The target is an HPt domain-containing protein from a Spirochaetales bacterium.

Target sequence: MHAVEEHHRFDKLIRKYYCDQQMIRELLKILVRDLPNSLHELEAGLMETNVAKVRKAAHSLANISGTVLESEILDLARKVEYACASQNLKEAELYLPPLRERVSELCVDAGKFLQVS

Starting nanobody, numbered sequentially along the chain: QVQLVETGGGLVQAGGSLRLSCAASGRLFKLLDIAWFRQAPGTEREFVALINVFGITTYADSVKGRFVISRDNDKNMAYLQMNSLKSEDTAIYYCGAEWFSGGRLSEDEDDYDYWGQGTQVTVSS

This is the structural model for those sequences.
Amino acid sequence: MHAVEEHHRFDKLIRKYYCDQQMIRELLKILVRDLPNSLHELEAGLMETNVAKVRKAAHSLANISGTVLESEILDLARKVEYACASQNLKEAELYLPPLRERVSELCVDAGKFLQVS
Amino acid sequence: QVQLVETGGGLVQAGGSLRLSCAASGRLFKLLDIAWFRQAPGTEREFVALINVFGITTYADSVKGRFVISRDNDKNMAYLQMNSLKSEDTAIYYCGAEWFSGGRLSEDEDDYDYWGQGTQVTVSS
């Protein structure tokens, strides 16, 4: 299916949920709020050297990213979770810059999508 | 926001039954794995049962065969049918939810992002 003026980043998401626009919008609204909050908690956990807090934040990032089919953020968040399982916060820290960048880009794109519709 | 509200708790005699309900707001319930946890005074919150978006279930050993978790996506509801209740089942029961992301079935309370306020179940001798 080919929609005029659709946002390409979310094409797979729209197809997965059968073009249910209200569901897509509700999900993206939650994403714009919850991803930055989870990223903030991950950063706080790293500063506190709190492995459990980092793992919990990474798990939340992974789950909602997977729900919206954002595989790169999902993969990065899973790597943080794995690093926490071996208590390797130095490795977890390596994934923070790309996570920050990708989450920021996603939230900008989601915001634009929400304004058009 | 995903909001969860538990109902159906109360006082029941040992051997009796109760059915707990977890109502979710919004259109996103069908994207969530749902679990019940419980907490008695002076104890840690303990896993009871979960049901994922595909209807696959897992139970704690202490409730297996006595409790049944189910879901109705059309009504945005999950249920916990509790049979053959024992005094050790006395606790506050919490409904938790997490986004489904690949079929992992988590019994870890830290993996759940959304929680109700809980409903008290008291089982008397």
């Amino acid at each position: 299916m080919h929609a005029v003026e659709e946002h390409h980043r979310f094409d797979k998401l729209i197809r997965k949920y059968y073009c249910d626009q209200q569901m897509i919008r509700e999900l993206l609204k939650i994403l714009v709020r919850d991803l930055p909050n989870s990223l903030h908690e991950l950063e706080a956990g790293l500063m506190e050297t709190n492995v459990a807090k980092v793992r919990k934040a990474a798990h939340s990032l992974a789950n909602i990213s997977g729900t919206v089919l954002e595989s790169e953020i999902l993969d990065l968040a899973r790597k943080v979770e794995y690093a926490c399982a071996s208590q390797n916060l130095k490795e977890a820290e390596l994934y923070l810059p790309p996570l920050r960048e990708r989450v920021s880009e996603l939230c900008v794109d989601a915001g634009k999508f929400l304004q058009v519709s | 926001q995903v909001q969860l509200v538990e109902t159906g708790g109360g006082l029941v005699q040992a051997g009796g039954s109760l059915r707990l309900s977890c109502a979710a707001s919004g259109r996103l319930f069908k994207l969530l794995d749902i679990a019940w946890f419980r907490q008695a005074p002076g104890t840690e919150r303990e896993f009871v049962a979960l049901i994922n978006v595909f209807g696959i279930t897992t139970y704690a050993d202490s409730v297996k065969g006595r409790f049944v978790i189910s879901r109705d996506n059309d009504k945005n509801m999950a249920y916990l049918q509790m049979n053959s209740l024992k005094s050790e089942d006395t606790a506050i029961y919490y409904c938790g939810a997490e986004w489904f992301s690949g079929g992992r079935l988590s019994e870890d309370e830290d993996d759940y992002d959304y929680w109700g306020q809980g409903t008290q179940v008291t089982v008397s001798s």

All structures and binding effects here are computed, and however reasonable they look, none has been measured.

## Round 1: Asn52Arg

The binder's Asn52, in CDR2, has no steady contact with the target. With arginine there, the design is predicted to bind worse than the start, which remains the running best. No reliable binding pose emerges, and the contacts don't explain why.

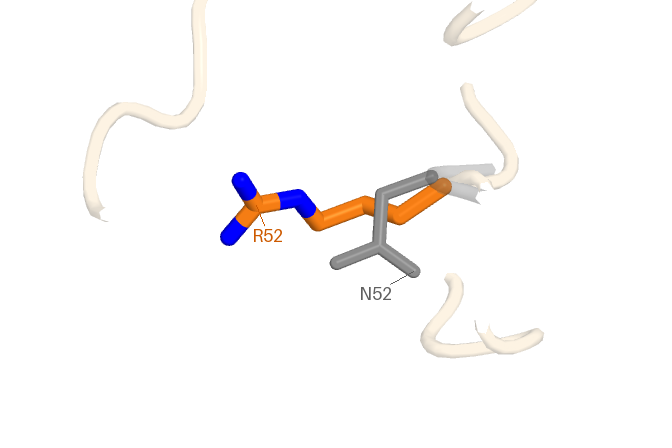
Asn52Arg, with no target residue near enough to draw; close-ups show old side chains in gray, new ones in orange and target residues in blue. Throughout, dashed lines are the polar contacts of just the one model drawn; the discussion ignores those that don't recur across predictions.

## Round 2: Leu31Met + Asp113Thr

Leu31 in CDR1 rests against the target's Tyr17, Leu27 and Thr67, while Asp113 in CDR3 hydrogen-bonds to target Ser60. The pair is predicted to bind more weakly and is dropped. The pose is uncertain, but a more flexible side chain at 31 or loss of that hydrogen bond could be responsible.

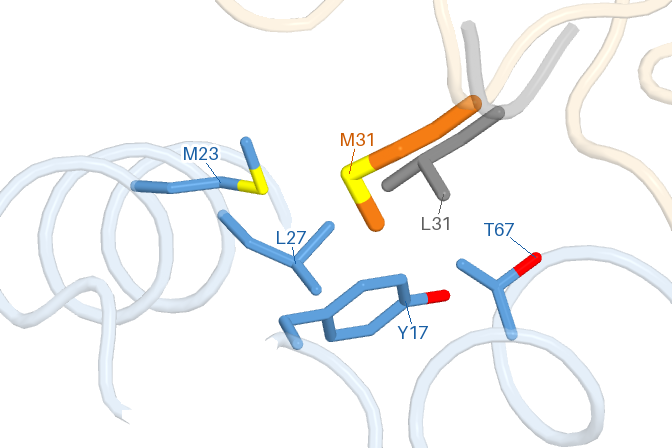
Leu31Met beside target Tyr17, Met23, Leu27 and Thr67.

## Round 3: Gly26His + Lys30Trp

In CDR1, Gly26 grazes the target's Glu26 and Lys30 lies against its Met23. This version is predicted to bind worse, so the start stands. No convincing pose appears; two added rings may crowd the loop.

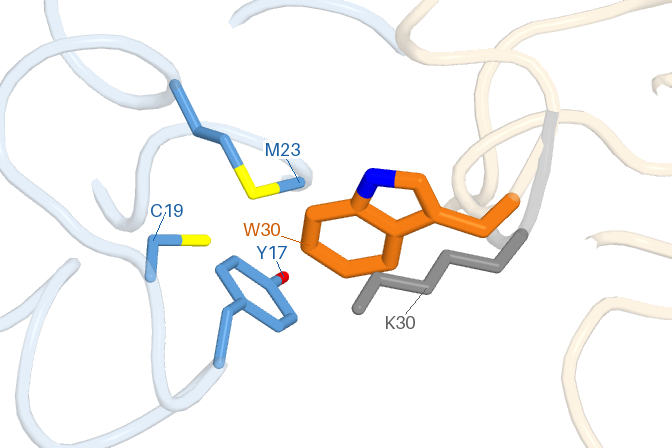
Lys30Trp near target Tyr17, Cys19 and Met23.

## Round 4: Trp99Phe + Asp108Arg

Trp99 in CDR3 covers the target's Leu27, Ile30, Asn63, Ile64 and Thr67, with a backbone hydrogen bond to Asn63. Asp108 only brushes target Arg55. The result is predicted to bind far more tightly and becomes the running best.

Phe99 keeps all those contacts except Ile64, and Arg108 lies against Arg55 despite their like charges. Binder Leu28 loses Ile30, and Phe100 loses its backbone bond to Thr67. The smaller ring may suit this largely nonpolar patch, though either change could account for the gain.

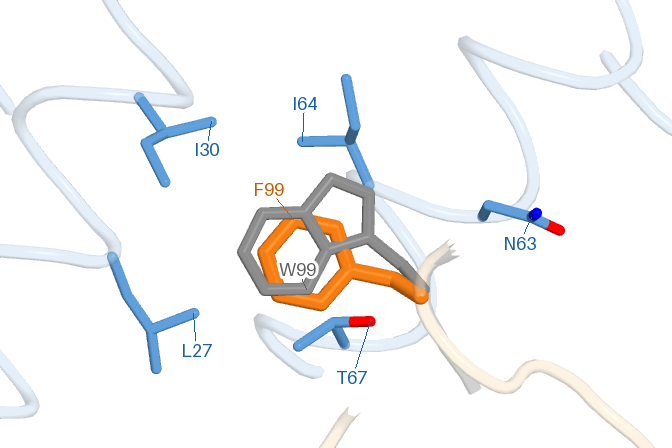
Trp99Phe among target Leu27, Ile30, Asn63, Ile64 and Thr67.

## Round 5: Phe100Gly

Phe100 in CDR3 now hardly reaches the target's Thr67. Removing its side chain gives a design predicted to bind better, the new running best. Gly100 makes no lasting contact, but binder Ser101 now meets target Gly66 and Arg104 meets target His59. Glycine probably lets the loop settle closer.

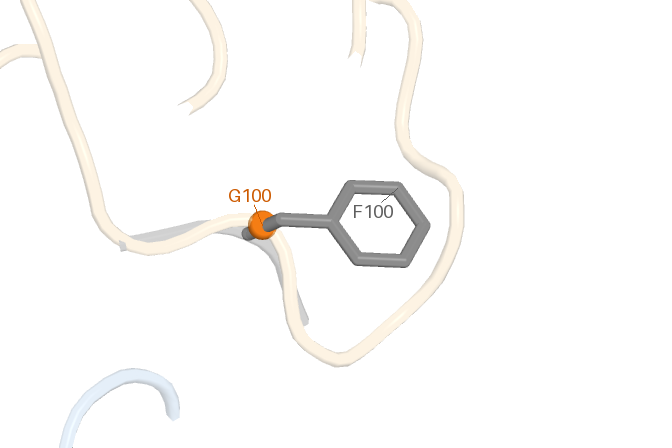
Phe100Gly, with no target residue within drawing range.

## Round 6: Phe54Gly

Phe54 in CDR2 has no regular partner on the target. Predicted binding is about the same with glycine, and the change is not kept. Gly54 makes no steady contact either, so this position seems to lie outside the interface.

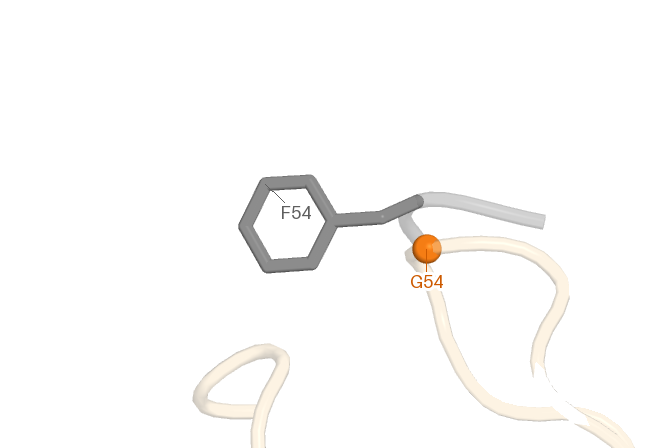
Phe54Gly, with no target residue close enough to show.

## Round 7: Leu28Trp + Phe99Tyr

Leu28 in CDR1 touches the target's Glu26, Leu27 and Ile30, and Phe99 occupies the neighboring patch. The combination is predicted to bind far worse and is discarded. There is no dependable pose to inspect. Tryptophan may be too bulky at 28, or tyrosine may bury its hydroxyl without a partner.

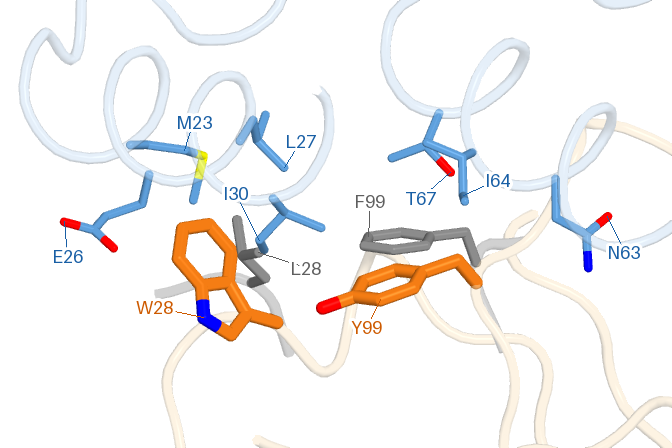
Leu28Trp + Phe99Tyr with target Met23, Glu26, Leu27, Ile30, Asn63, Ile64 and Thr67.

## Round 8: Leu28Phe + Ser101Arg

Leu28 has those same three partners, and Ser101 in CDR3 sits against the target's Gly66. This design is predicted to bind much more weakly and is set aside. Its pose is also unresolved. A ring at 28 is again suspect, but arginine could equally clash with the helix around Gly66.

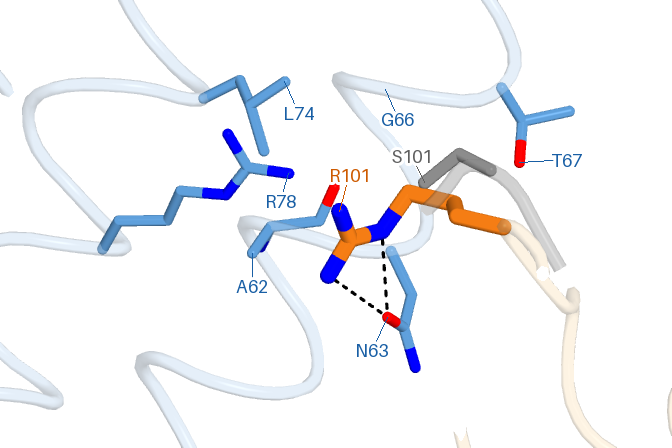
Ser101Arg near target Asn63, Gly66, Thr67 and Arg78.

## Round 9: Lys30Arg + Tyr114Leu

Lys30 leans on the target's Met23, while Tyr114 in CDR3 skims its Ile30 and Asp34. The pair is predicted to bind about as well as the running best and is not adopted. Arg30 keeps the Met23 contact, and Leu114 has no steady partner. Either long basic side chain appears to serve at 30, and the ring at 114 seems dispensable.

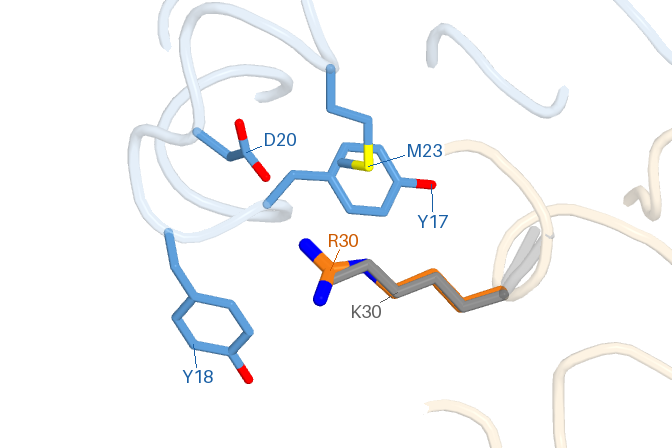
Lys30Arg beside target Tyr17, Tyr18, Asp20 and Met23.

## Round 10: Ser101Gly + Glu107Lys

Ser101 still rests on the target's Gly66, and Glu107, also in CDR3, makes no stable contact. Together the changes are predicted to bind more tightly, and both join the running best.

Gly101 forms a backbone hydrogen bond to target Thr67, and Gly102 gains backbone bonds to Asn63 and Arg78. Binder Arg104 loses its bond to His59 but also moves away from the like-charged Arg78. Lys107 stays clear of the target. Closer backbone contact is the likely explanation, although a charge effect from 107 remains possible.

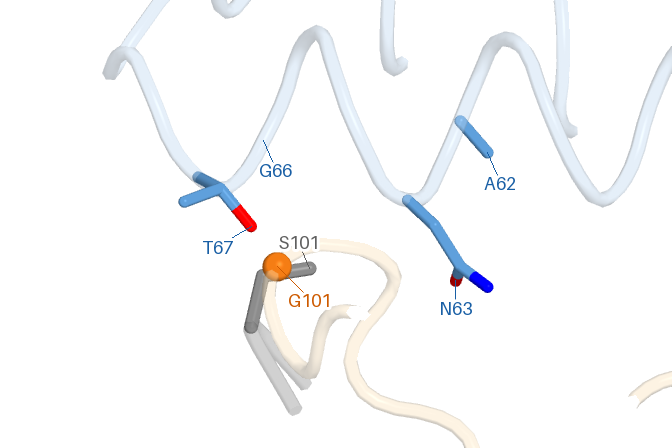
Ser101Gly beside target Ala62, Asn63, Gly66 and Thr67.

## Round 11: Gly101Ala + Arg108Val

Gly101 bonds to the target's Thr67 through its backbone, and Arg108 lies along target Arg55. The variant is predicted to bind worse, so neither change stays.

Ala101 touches Gly66 and Thr67 without that hydrogen bond, and Val108 loses Arg55. Binder Gly102 gives up its bond to Asn63, Leu31 loses Met23 and Thr67, and Arg104 returns toward Arg78. Even a methyl group may lift the loop, though the loss at 108 could matter too.

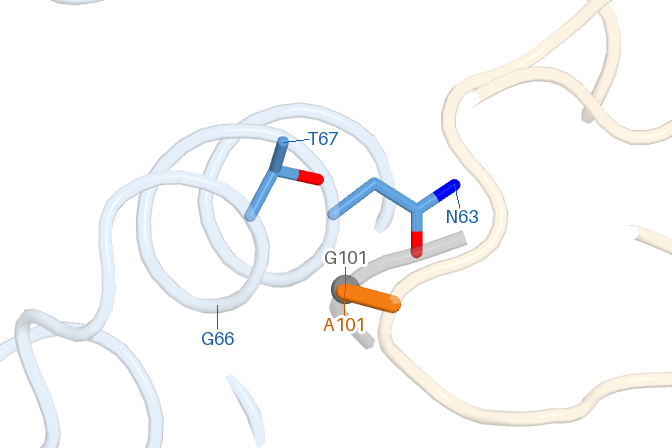
Gly101Ala against target Asn63, Gly66 and Thr67.

## Round 12: Leu105Pro

Leu105 in CDR3 has no persistent target contact. With proline, the nanobody is predicted to bind better and takes over as the running best. Pro105 has no partner either, but backbone hydrogen bonds appear from binder Asp110 to target Lys56 and from Gln1 to Glu26. Proline restricts the backbone and may hold the loop in a favorable shape.

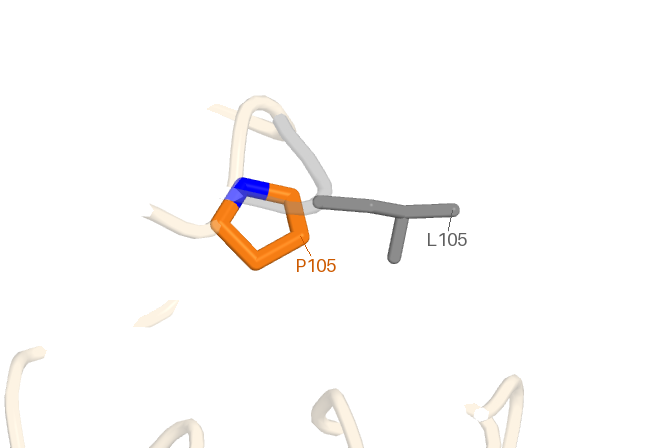
Leu105Pro, with no target residue near enough to appear.

## Round 13: Gly101Asp + Gly102Thr

These CDR3 glycines make backbone hydrogen bonds to the target's Thr67 and Arg78, respectively. Replacing both gives a design predicted to bind far more weakly, which is dropped. Both bonds vanish, leaving Asp101 just grazing Gly66 and Thr102 just grazing Arg78. Binder Leu31 also loses Thr67. Side chains here probably keep the backbone off the target, and bonds gained elsewhere don't compensate.

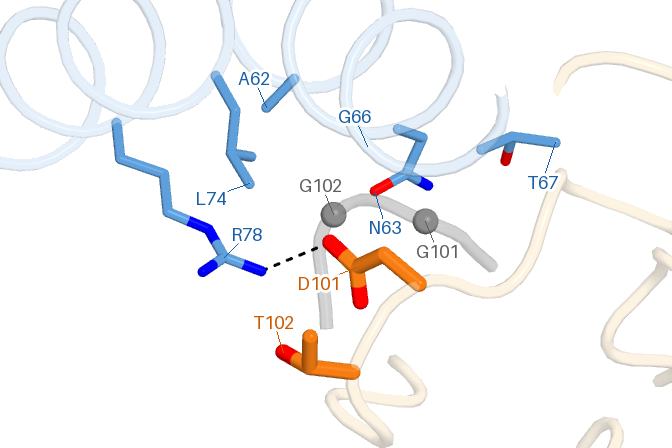
Gly101Asp + Gly102Thr near target Asn63, Gly66, Thr67 and Arg78.

## Round 14: Phe99Trp + Arg104Glu

Phe99 sits on the target's Leu27, Ile30, Asn63 and Thr67. Arg104 in CDR3 now forms a salt bridge with target Glu81 and lies against Tyr82. This pairing is predicted to bind worse and is not carried forward.

Trp99 regains Ile64, but Glu104 loses both partners, and Asp110's bond to Lys56 disappears. Repulsion from Glu81 is a plausible cause, though the larger ring may share the cost.

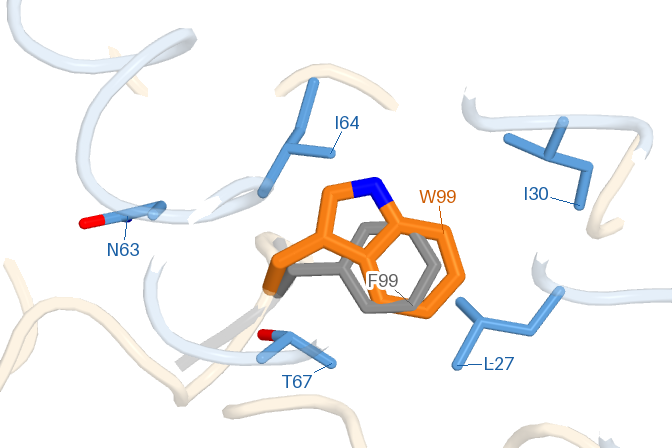
Phe99Trp among target Leu27, Ile30, Asn63, Ile64 and Thr67.

## Round 15: Leu31Arg + Glu98Arg

Leu31 contacts the target's Tyr17, Leu27 and Thr67, while Glu98 in CDR3 hydrogen-bonds to its His59 and Asn63. With two arginines, the design is predicted to bind much worse and is discarded.

Arg31 keeps Tyr17 but trades Leu27 and Thr67 for Met23. Arg98 holds only His59, and Phe99 loses its backbone bond to Asn63. Likely causes are a charge on a nonpolar patch and the broken bonds around Asn63.

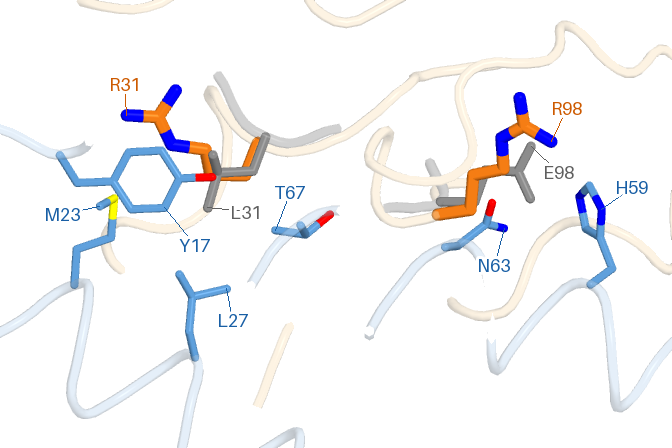
Leu31Arg + Glu98Arg with target Tyr17, Met23, Leu27, His59, Asn63 and Thr67.

## The overall best

The round 12 design carries Trp99Phe + Phe100Gly + Ser101Gly + Leu105Pro + Glu107Lys + Asp108Arg, all in CDR3. It is predicted to bind far better than the start, with a confidently modelled interface.

Final sequence: QVQLVETGGGLVQAGGSLRLSCAASGRLFKLLDIAWFRQAPGTEREFVALINVFGITTYADSVKGRFVISRDNDKNMAYLQMNSLKSEDTAIYYCGAEFGGGGRPSKREDDYDYWGQGTQVTVSS

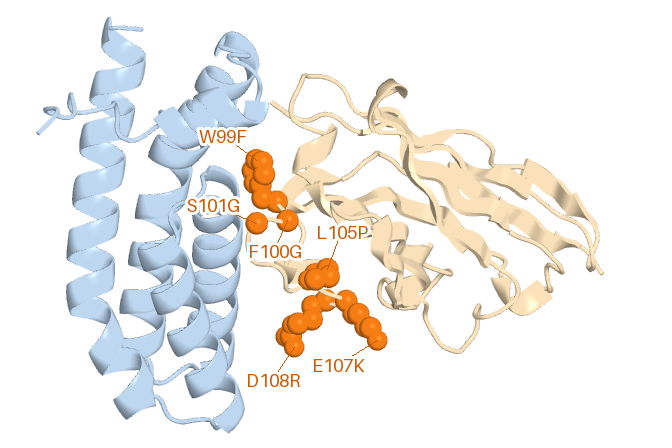
The final complex, with the target in pale blue, the binder in pale orange and side chains that differ from the start as orange spheres.

## What this target wants

The predictions favor nonpolar side chains of moderate size against the target's Tyr17, Leu27, Ile30 and Thr67, supplied by binder Leu31 and Phe99, with Leu28 alongside. Lysine or arginine at 30 covers target Met23.

Polar contacts surround this core. Binder Glu98 bonds to His59 and Asn63, while Arg27, Arg104 and Asp111 form salt bridges with target Asp20, Glu81 and Arg55, respectively. Glycines at 100 to 102 and proline at 105 appear to help CDR3 lie close enough for backbone hydrogen bonds.

On evidence mostly from paired changes, the predictions argue against rings at 28, arginine at 31 or 98, side chains at 101 and 102, and an acidic residue at 104.